# Interface edits in a minibinder against the DUSP8 rhodanese domain

The binder covered a surface of helices and loops, bearing both nonpolar and charged side chains, on the rhodanese domain of mouse dual specificity protein phosphatase 8 (DUSP8).

Target sequence: GPGGPLVIDSRSFVEYNSCHVLSSVNICCSKLVKRRLQQGKVTIAELIQPATRSQVDATEPQDVVVYDQSTRDASVLAADSFLSILLSKLDGCFDSVAILTGGFATFSSCFPGLCE

Starting 71-residue minibinder: GIVIYEAKSSKRSHRLAEKMAKHIRALGLKAVVLYNGGKPGKSVAVLVDAPADEIDDVKDFLQEFVEAANN

Backbone model:
Amino acid sequence: GPGGPLVIDSRSFVEYNSCHVLSSVNICCSKLVKRRLQQGKVTIAELIQPATRSQVDATEPQDVVVYDQSTRDASVLAADSFLSILLSKLDGCFDSVAILTGGFATFSSCFPGLCE
Amino acid sequence: GIVIYEAKSSKRSHRLAEKMAKHIRALGLKAVVLYNGGKPGKSVAVLVDAPADEIDDVKDFLQEFVEAANN
């Protein structure tokens, strides 16, 4: 959609605050967030609402890209890993969901000017 | 509610407390920021109403937030 995809950083607060993809939204990797998402006590929309105000008003489906520190292939993730659970929940909410292959480690190496 | 953060009042601790409460509320939990135990003055606290089995995870969540703020 307009303005490009929504980019989600699924790393810890410390990792995100240190350096992250420009304009990305952090969904903190924590046991609390993971458990509440799994139990349906919180939704993706609720977790990202403050950061996506203008995008929430859009009438068209939005593409999402999500990343962690280093995952290259989501198919080999443990089923109970945070990224695996997050991808499952995102797939129910968005028209297209993908990962940044190799995570922040690869992205920052290739595109340091797009990190802040 | 359970006190999960408490600090001496400052511009920084007030801002941090409000951000903590905001992030906790975004998870669907009730949180309140109290200034000086409900009176103006010397301390700020964040209280959370959460199931007993989630309280430790709430504390862990906020400890990472504090660590990030110190960097």

All structures and outcomes came from computational prediction, and none was checked by experiment. Each design was made from, and compared with, the current lead, initially the starting sequence.

## 1. I4V, A26K, L47E

I4V, A26K and L47E gave a design far superior by the score, which became the current lead. Binder Ala26 had only grazed the target, whereas the longer lysine lay against target Leu47 and hydrogen-bonded to its backbone. Binder strand positions 4 and 47 made no steady target contact, so A26K was the likeliest contributor, though it was not isolated.

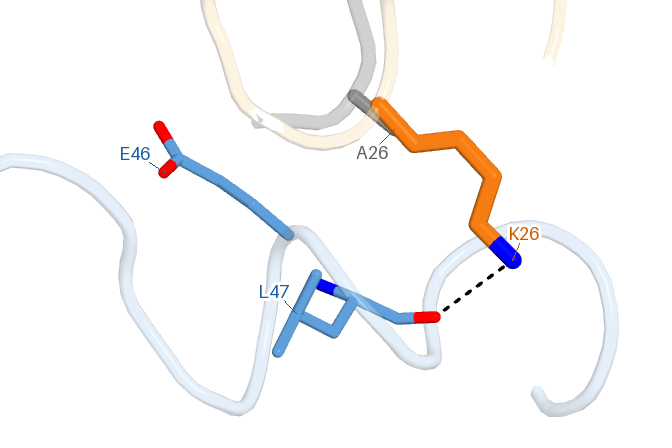
A26K beside target Glu46 and Leu47, with the old side chain gray, the new one orange and target residues blue. Each close-up shows one of several predicted models, with close polar atoms joined by dashes; some don't hold up in repeat predictions, and the text doesn't count them.

## 2. K19T, V46I

K19T with V46I was predicted to stabilize the complex, and both were carried forward. In the binder's first helix, Thr19 lost most of lysine's contact with target Phe13, while strand position 46 stayed off the interface. Binder Phe61 gained contact with target Val33, but neither edit clearly explained the improvement.

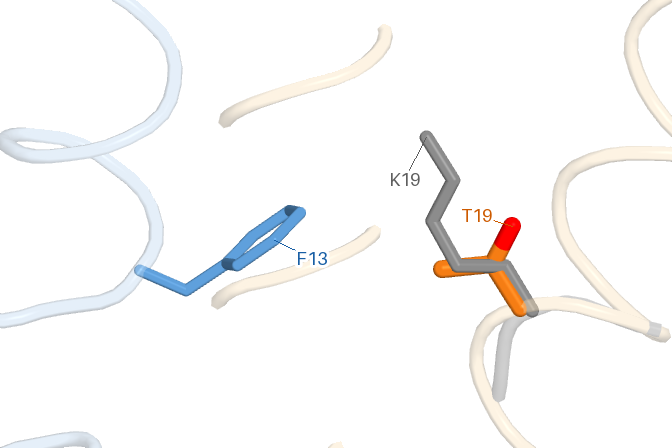
K19T beside target Phe13.

## 3. L27K, D57S, A68F

Combining L27K, D57S and A68F proved far inferior by the score. Binder Leu27 had rested against target Leu32 and Val33, Asp57 had paired with target Arg35, and Ala68 had fitted against target Phe13, Val14 and Asn17. No reliable pose emerged, so buried charge, a lost salt bridge and crowding all remained possible causes.

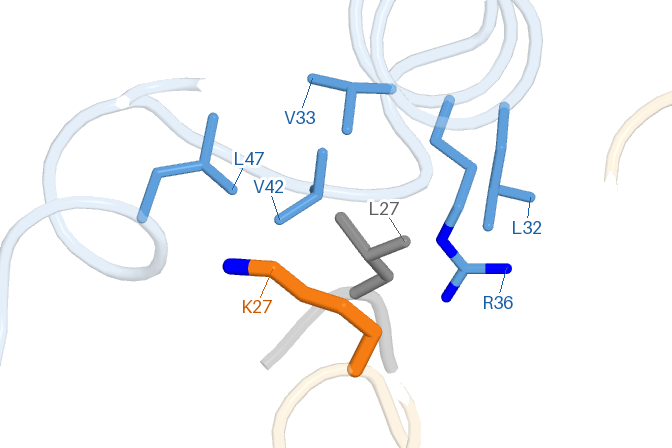
L27K among target Leu32, Val33 and Arg36.

## 4. K26Q, E54D, F65L

K26Q, E54D and F65L left the score essentially unchanged and were not kept. Binder Gln26 still hydrogen-bonded to the backbone of target Leu47, Asp54 still paired with target Arg36, and Leu65 still met target Phe13. This conserved chemistry may explain the tolerance.

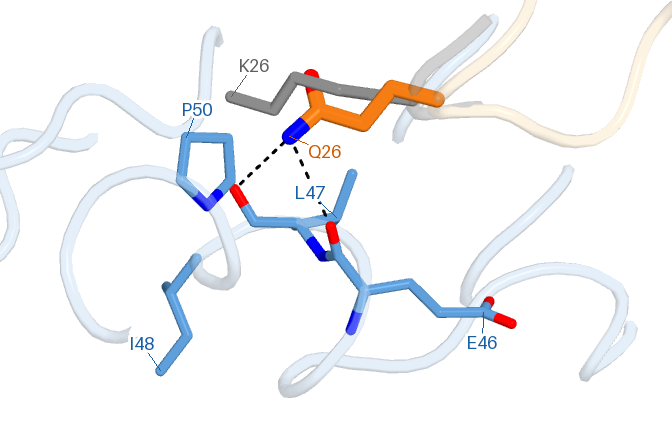
K26Q near target Glu46, Leu47 and Pro50.

## 5. V58M, A68G

V58M and A68G together were predicted to destabilize the complex. In the binder's second helix, Met58 kept valine's contact with target Leu32. Gly68, however, only brushed target Val14, where alanine had engaged Phe13, Val14 and Asn17.

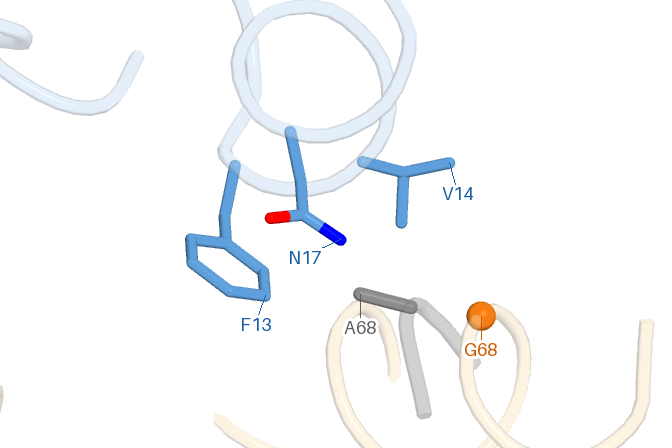
A68G opposite target Phe13, Val14 and Asn17.

## 6. D53E, E64L

The design carrying D53E and E64L was markedly inferior by the score. Binder loop residue 53 kept its backbone hydrogen bond to target Arg35. Binder Leu64 could not replace glutamate's hydrogen bond to the backbone of target Val14 and offered little packing in return, a plausible source of the loss.

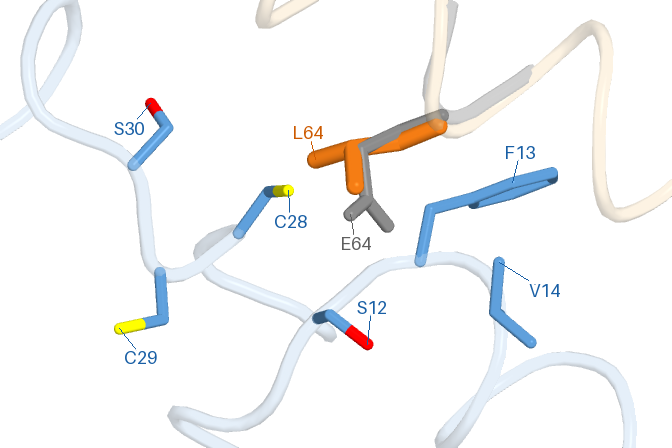
E64L near target Phe13, Val14 and Cys28.

## 7. L27Y, V58E

L27Y plus V58E was predicted to destabilize the complex greatly. Binder Tyr27 reached target Cys28 and Leu47 but lost Leu32 and the backbone hydrogen bond to Arg36. Binder Glu58 put a charge against nonpolar target Leu32, where valine had been. Either edit could have been responsible.

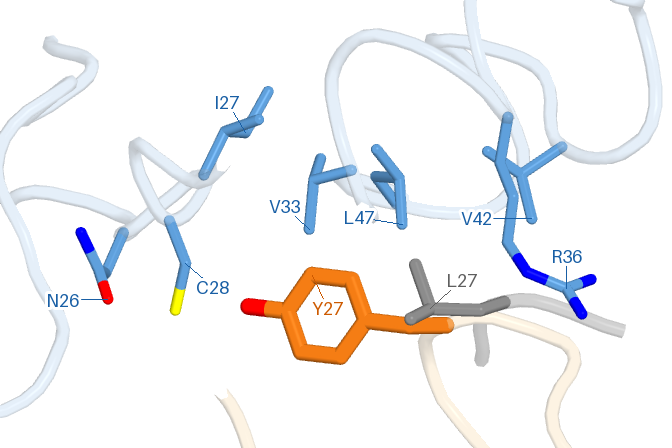
L27Y among target Cys28, Val33 and Leu47.

## 8. A68G

A68G alone was inferior by the score. Removing this methyl group from the binder again loosened contact with target Phe13, Val14 and Asn17, and glycine may also have weakened the helix. This edit could therefore account for the decline in design 5.

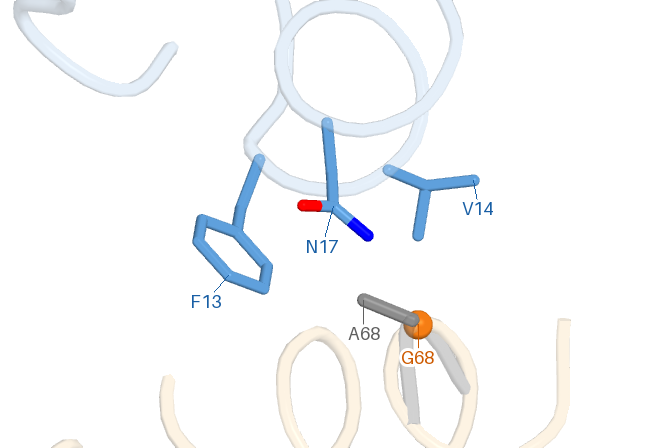
A68G beside target Phe13, Val14 and Asn17.

## 9. H14Q, H23Y, S43E

With H14Q, H23Y and S43E, the design was far inferior by the score. Binder Tyr23 pressed against target Phe13 and Cys28, which histidine had only skimmed, while binder positions 14 and 43 stayed off the interface. Binder Glu54 lost target Leu32 and Ala68 lost target Asn17, suggesting that the larger ring shifted the fit.

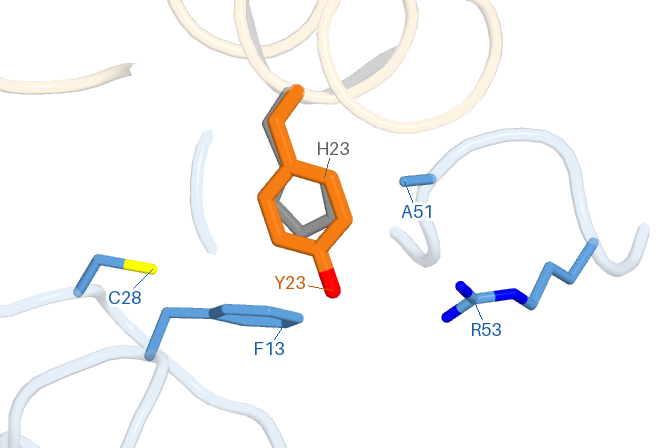
H23Y near target Phe13 and Cys28.

## 10. E67H

E67H was predicted to destabilize the complex. Glu67, late in the binder's second helix, had leaned on target Val14, which histidine scarcely reached. Glutamate's flexible methylene groups probably suited this contact better than a ring.

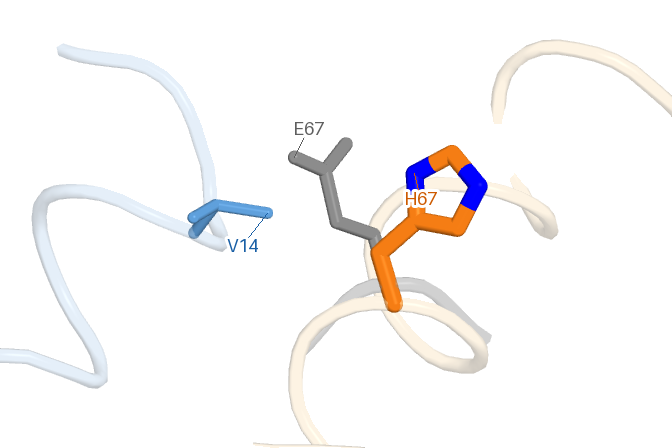
E67H beside target Val14.

## 11. F61W

The single edit F61W was far inferior by the score. At this second-helix position of the binder, both rings contacted target Cys28, Ser30, Leu32 and Val33. The contacts thus did not explain the loss, although the larger indole may have fitted poorly.

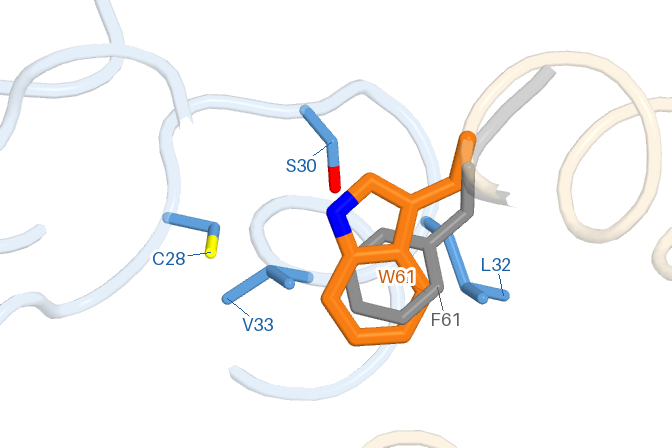
F61W among target Cys28, Ser30, Leu32 and Val33.

## 12. G28D

G28D yielded an inferior design by the score. Binder loop residue 28 went from a marginal contact with target Arg36 to a backbone hydrogen bond, but binder Ala68 lost target Val14. The loop may have needed glycine's conformational freedom more than an added bond.

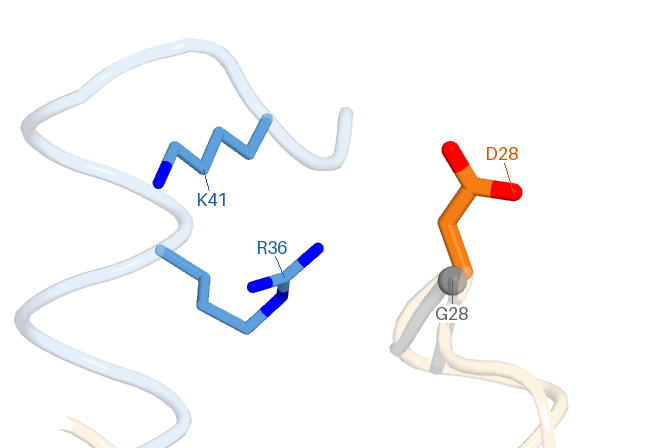
G28D near target Arg36 and Lys41.

## 13. L27Y, E64F, E67Y

For L27Y, E64F and E67Y, a large destabilization was predicted. Binder Tyr27 kept leucine's contacts and added target Leu47. Binder Phe64 traded a hydrogen bond to target Val14 for packing against Phe13 and Val14, and binder Tyr67 lost Val14 altogether. Extra nonpolar contact around target Phe13 apparently did not compensate.

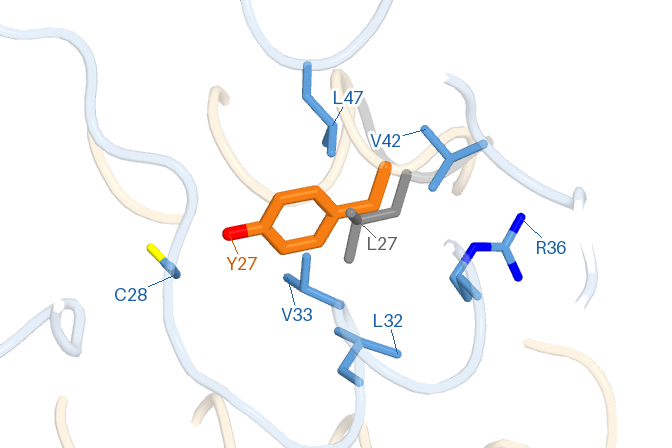
L27Y among target Leu32, Val33, Arg36 and Leu47.

## 14. K26Y, E54M

Pairing K26Y with E54M was greatly inferior by the score. Binder Tyr26 moved to target Pro50, abandoning lysine's packing and hydrogen bond at target Leu47. Neutral Met54 in the binder loop forfeited salt bridges to target Arg36 and Lys41. Both losses may have mattered.

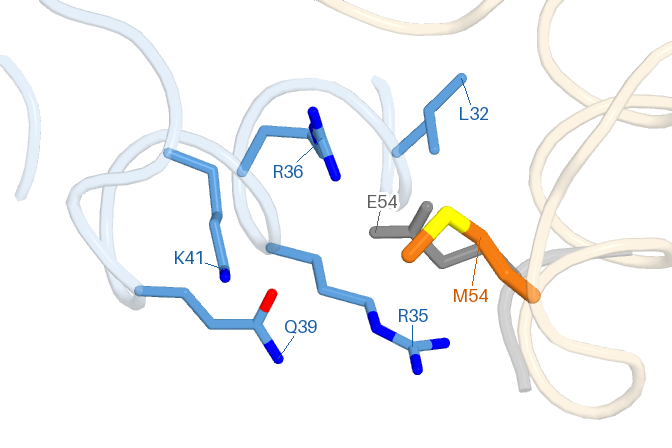
E54M near target Leu32, Arg35, Arg36 and Lys41.

## 15. D57R, F65Y

D57R and F65Y were predicted to destabilize the complex strongly. Binder Arg57 placed a positive charge beside target Arg35, formerly its salt-bridge partner, while binder Tyr65 retained contact with target Phe13. Charge repulsion was the likelier cause, though D57R was not tested alone.

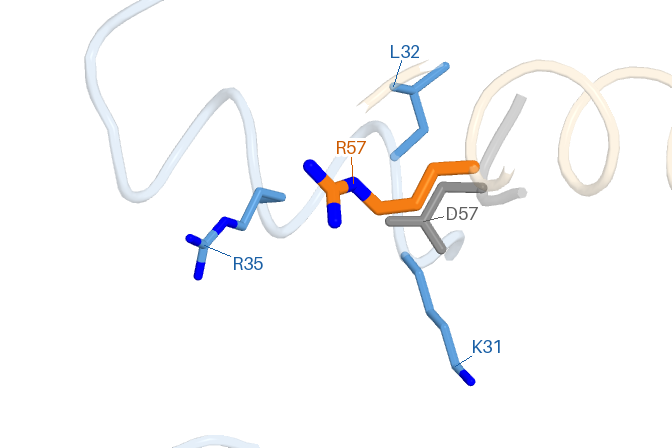
D57R beside target Lys31, Leu32 and Arg35.

## 16. H23L

H23L was about equivalent by the score and was not adopted. Like histidine, leucine at this first-helix position of the binder made only glancing contact with target Phe13. Binder Phe61 exchanged target Cys28 for Phe13 without evident benefit.

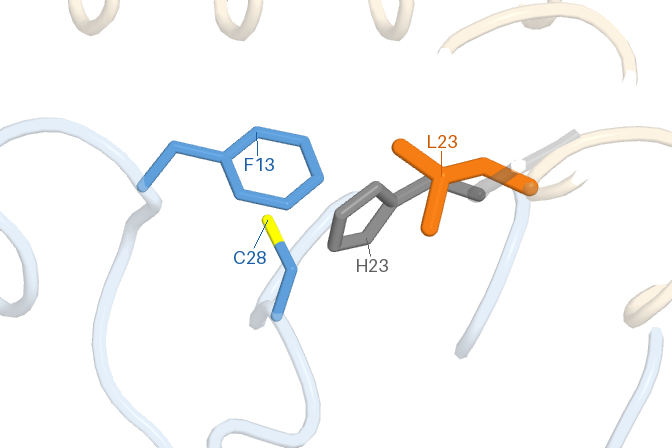
H23L near target Phe13 and Cys28.

## 17. L29K, E54D

L29K with E54D was far inferior by the score. Binder Leu29 and Glu54 had both contacted target Arg36, and the edited binder could not be placed with confidence. Because E54D had been tolerated in design 4, suspicion fell on the new lysine near that arginine.

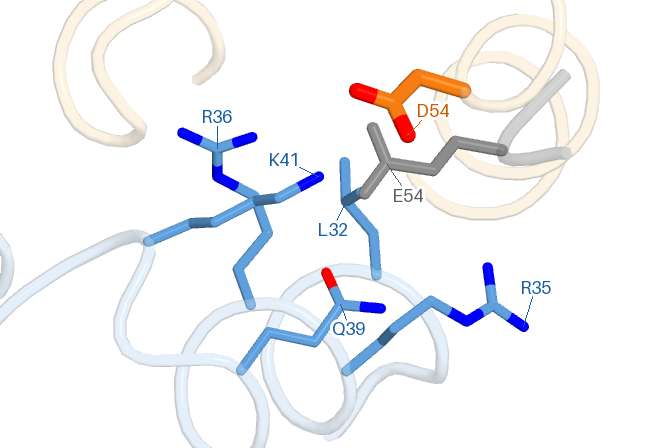
E54D near target Arg35, Arg36 and Lys41.

## 18. T19K

T19K was predicted to stabilize the complex and was kept. Unlike threonine, the restored binder lysine lay along target Phe13 and hydrogen-bonded to Asn17. Binder Leu16 and Met20 also closed on Phe13 as binder Phe65 withdrew. This suggested that design 2 had owed its gain to V46I.

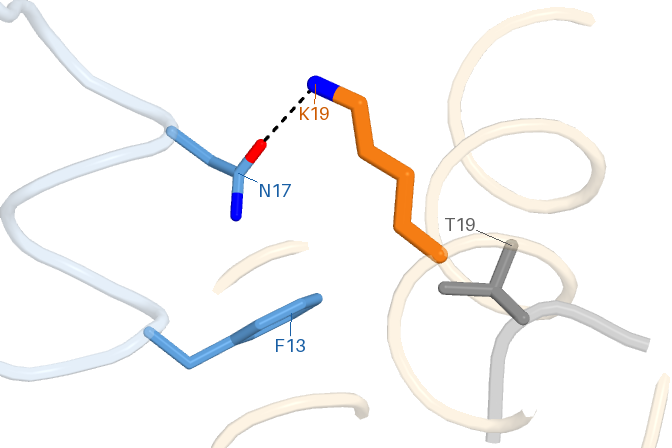
T19K beside target Phe13 and Asn17.

## What the predictions favored

Design 18 was the best overall, far superior to the start by the score and with a confidently predicted interface. It retained I4V, A26K, V46I and L47E.

Final sequence: GIVVYEAKSSKRSHRLAEKMAKHIRKLGLKAVVLYNGGKPGKSVAIEVDAPADEIDDVKDFLQEFVEAANN

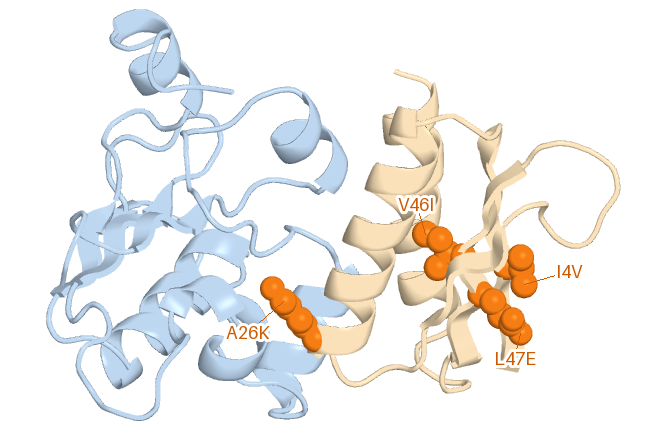
The final complex, with the target pale blue, the binder pale orange and side chains differing from the start as orange spheres.

The predictions favored nonpolar binder residues around target Leu32: Leu27, Leu29, Val58 and Phe61. Beside them, acidic binder residues at 54 and 57 complemented target Arg36 and Arg35. Long, hydrogen-bonding side chains suited binder position 19 (lysine, facing target Phe13 and Asn17) and position 26 (lysine or possibly glutamine, facing target Leu47). Binder Glu64, Glu67 and the small Ala68 covered target Val14.

Single edits argued against tryptophan at binder position 61, glycine at 68, histidine at 67 and aspartate at 28. Less certainly, combined edits argued against tyrosine at 23, 26 or 27, charges at 27, 29 or 58, and removing the acids at 54, 57 or 64.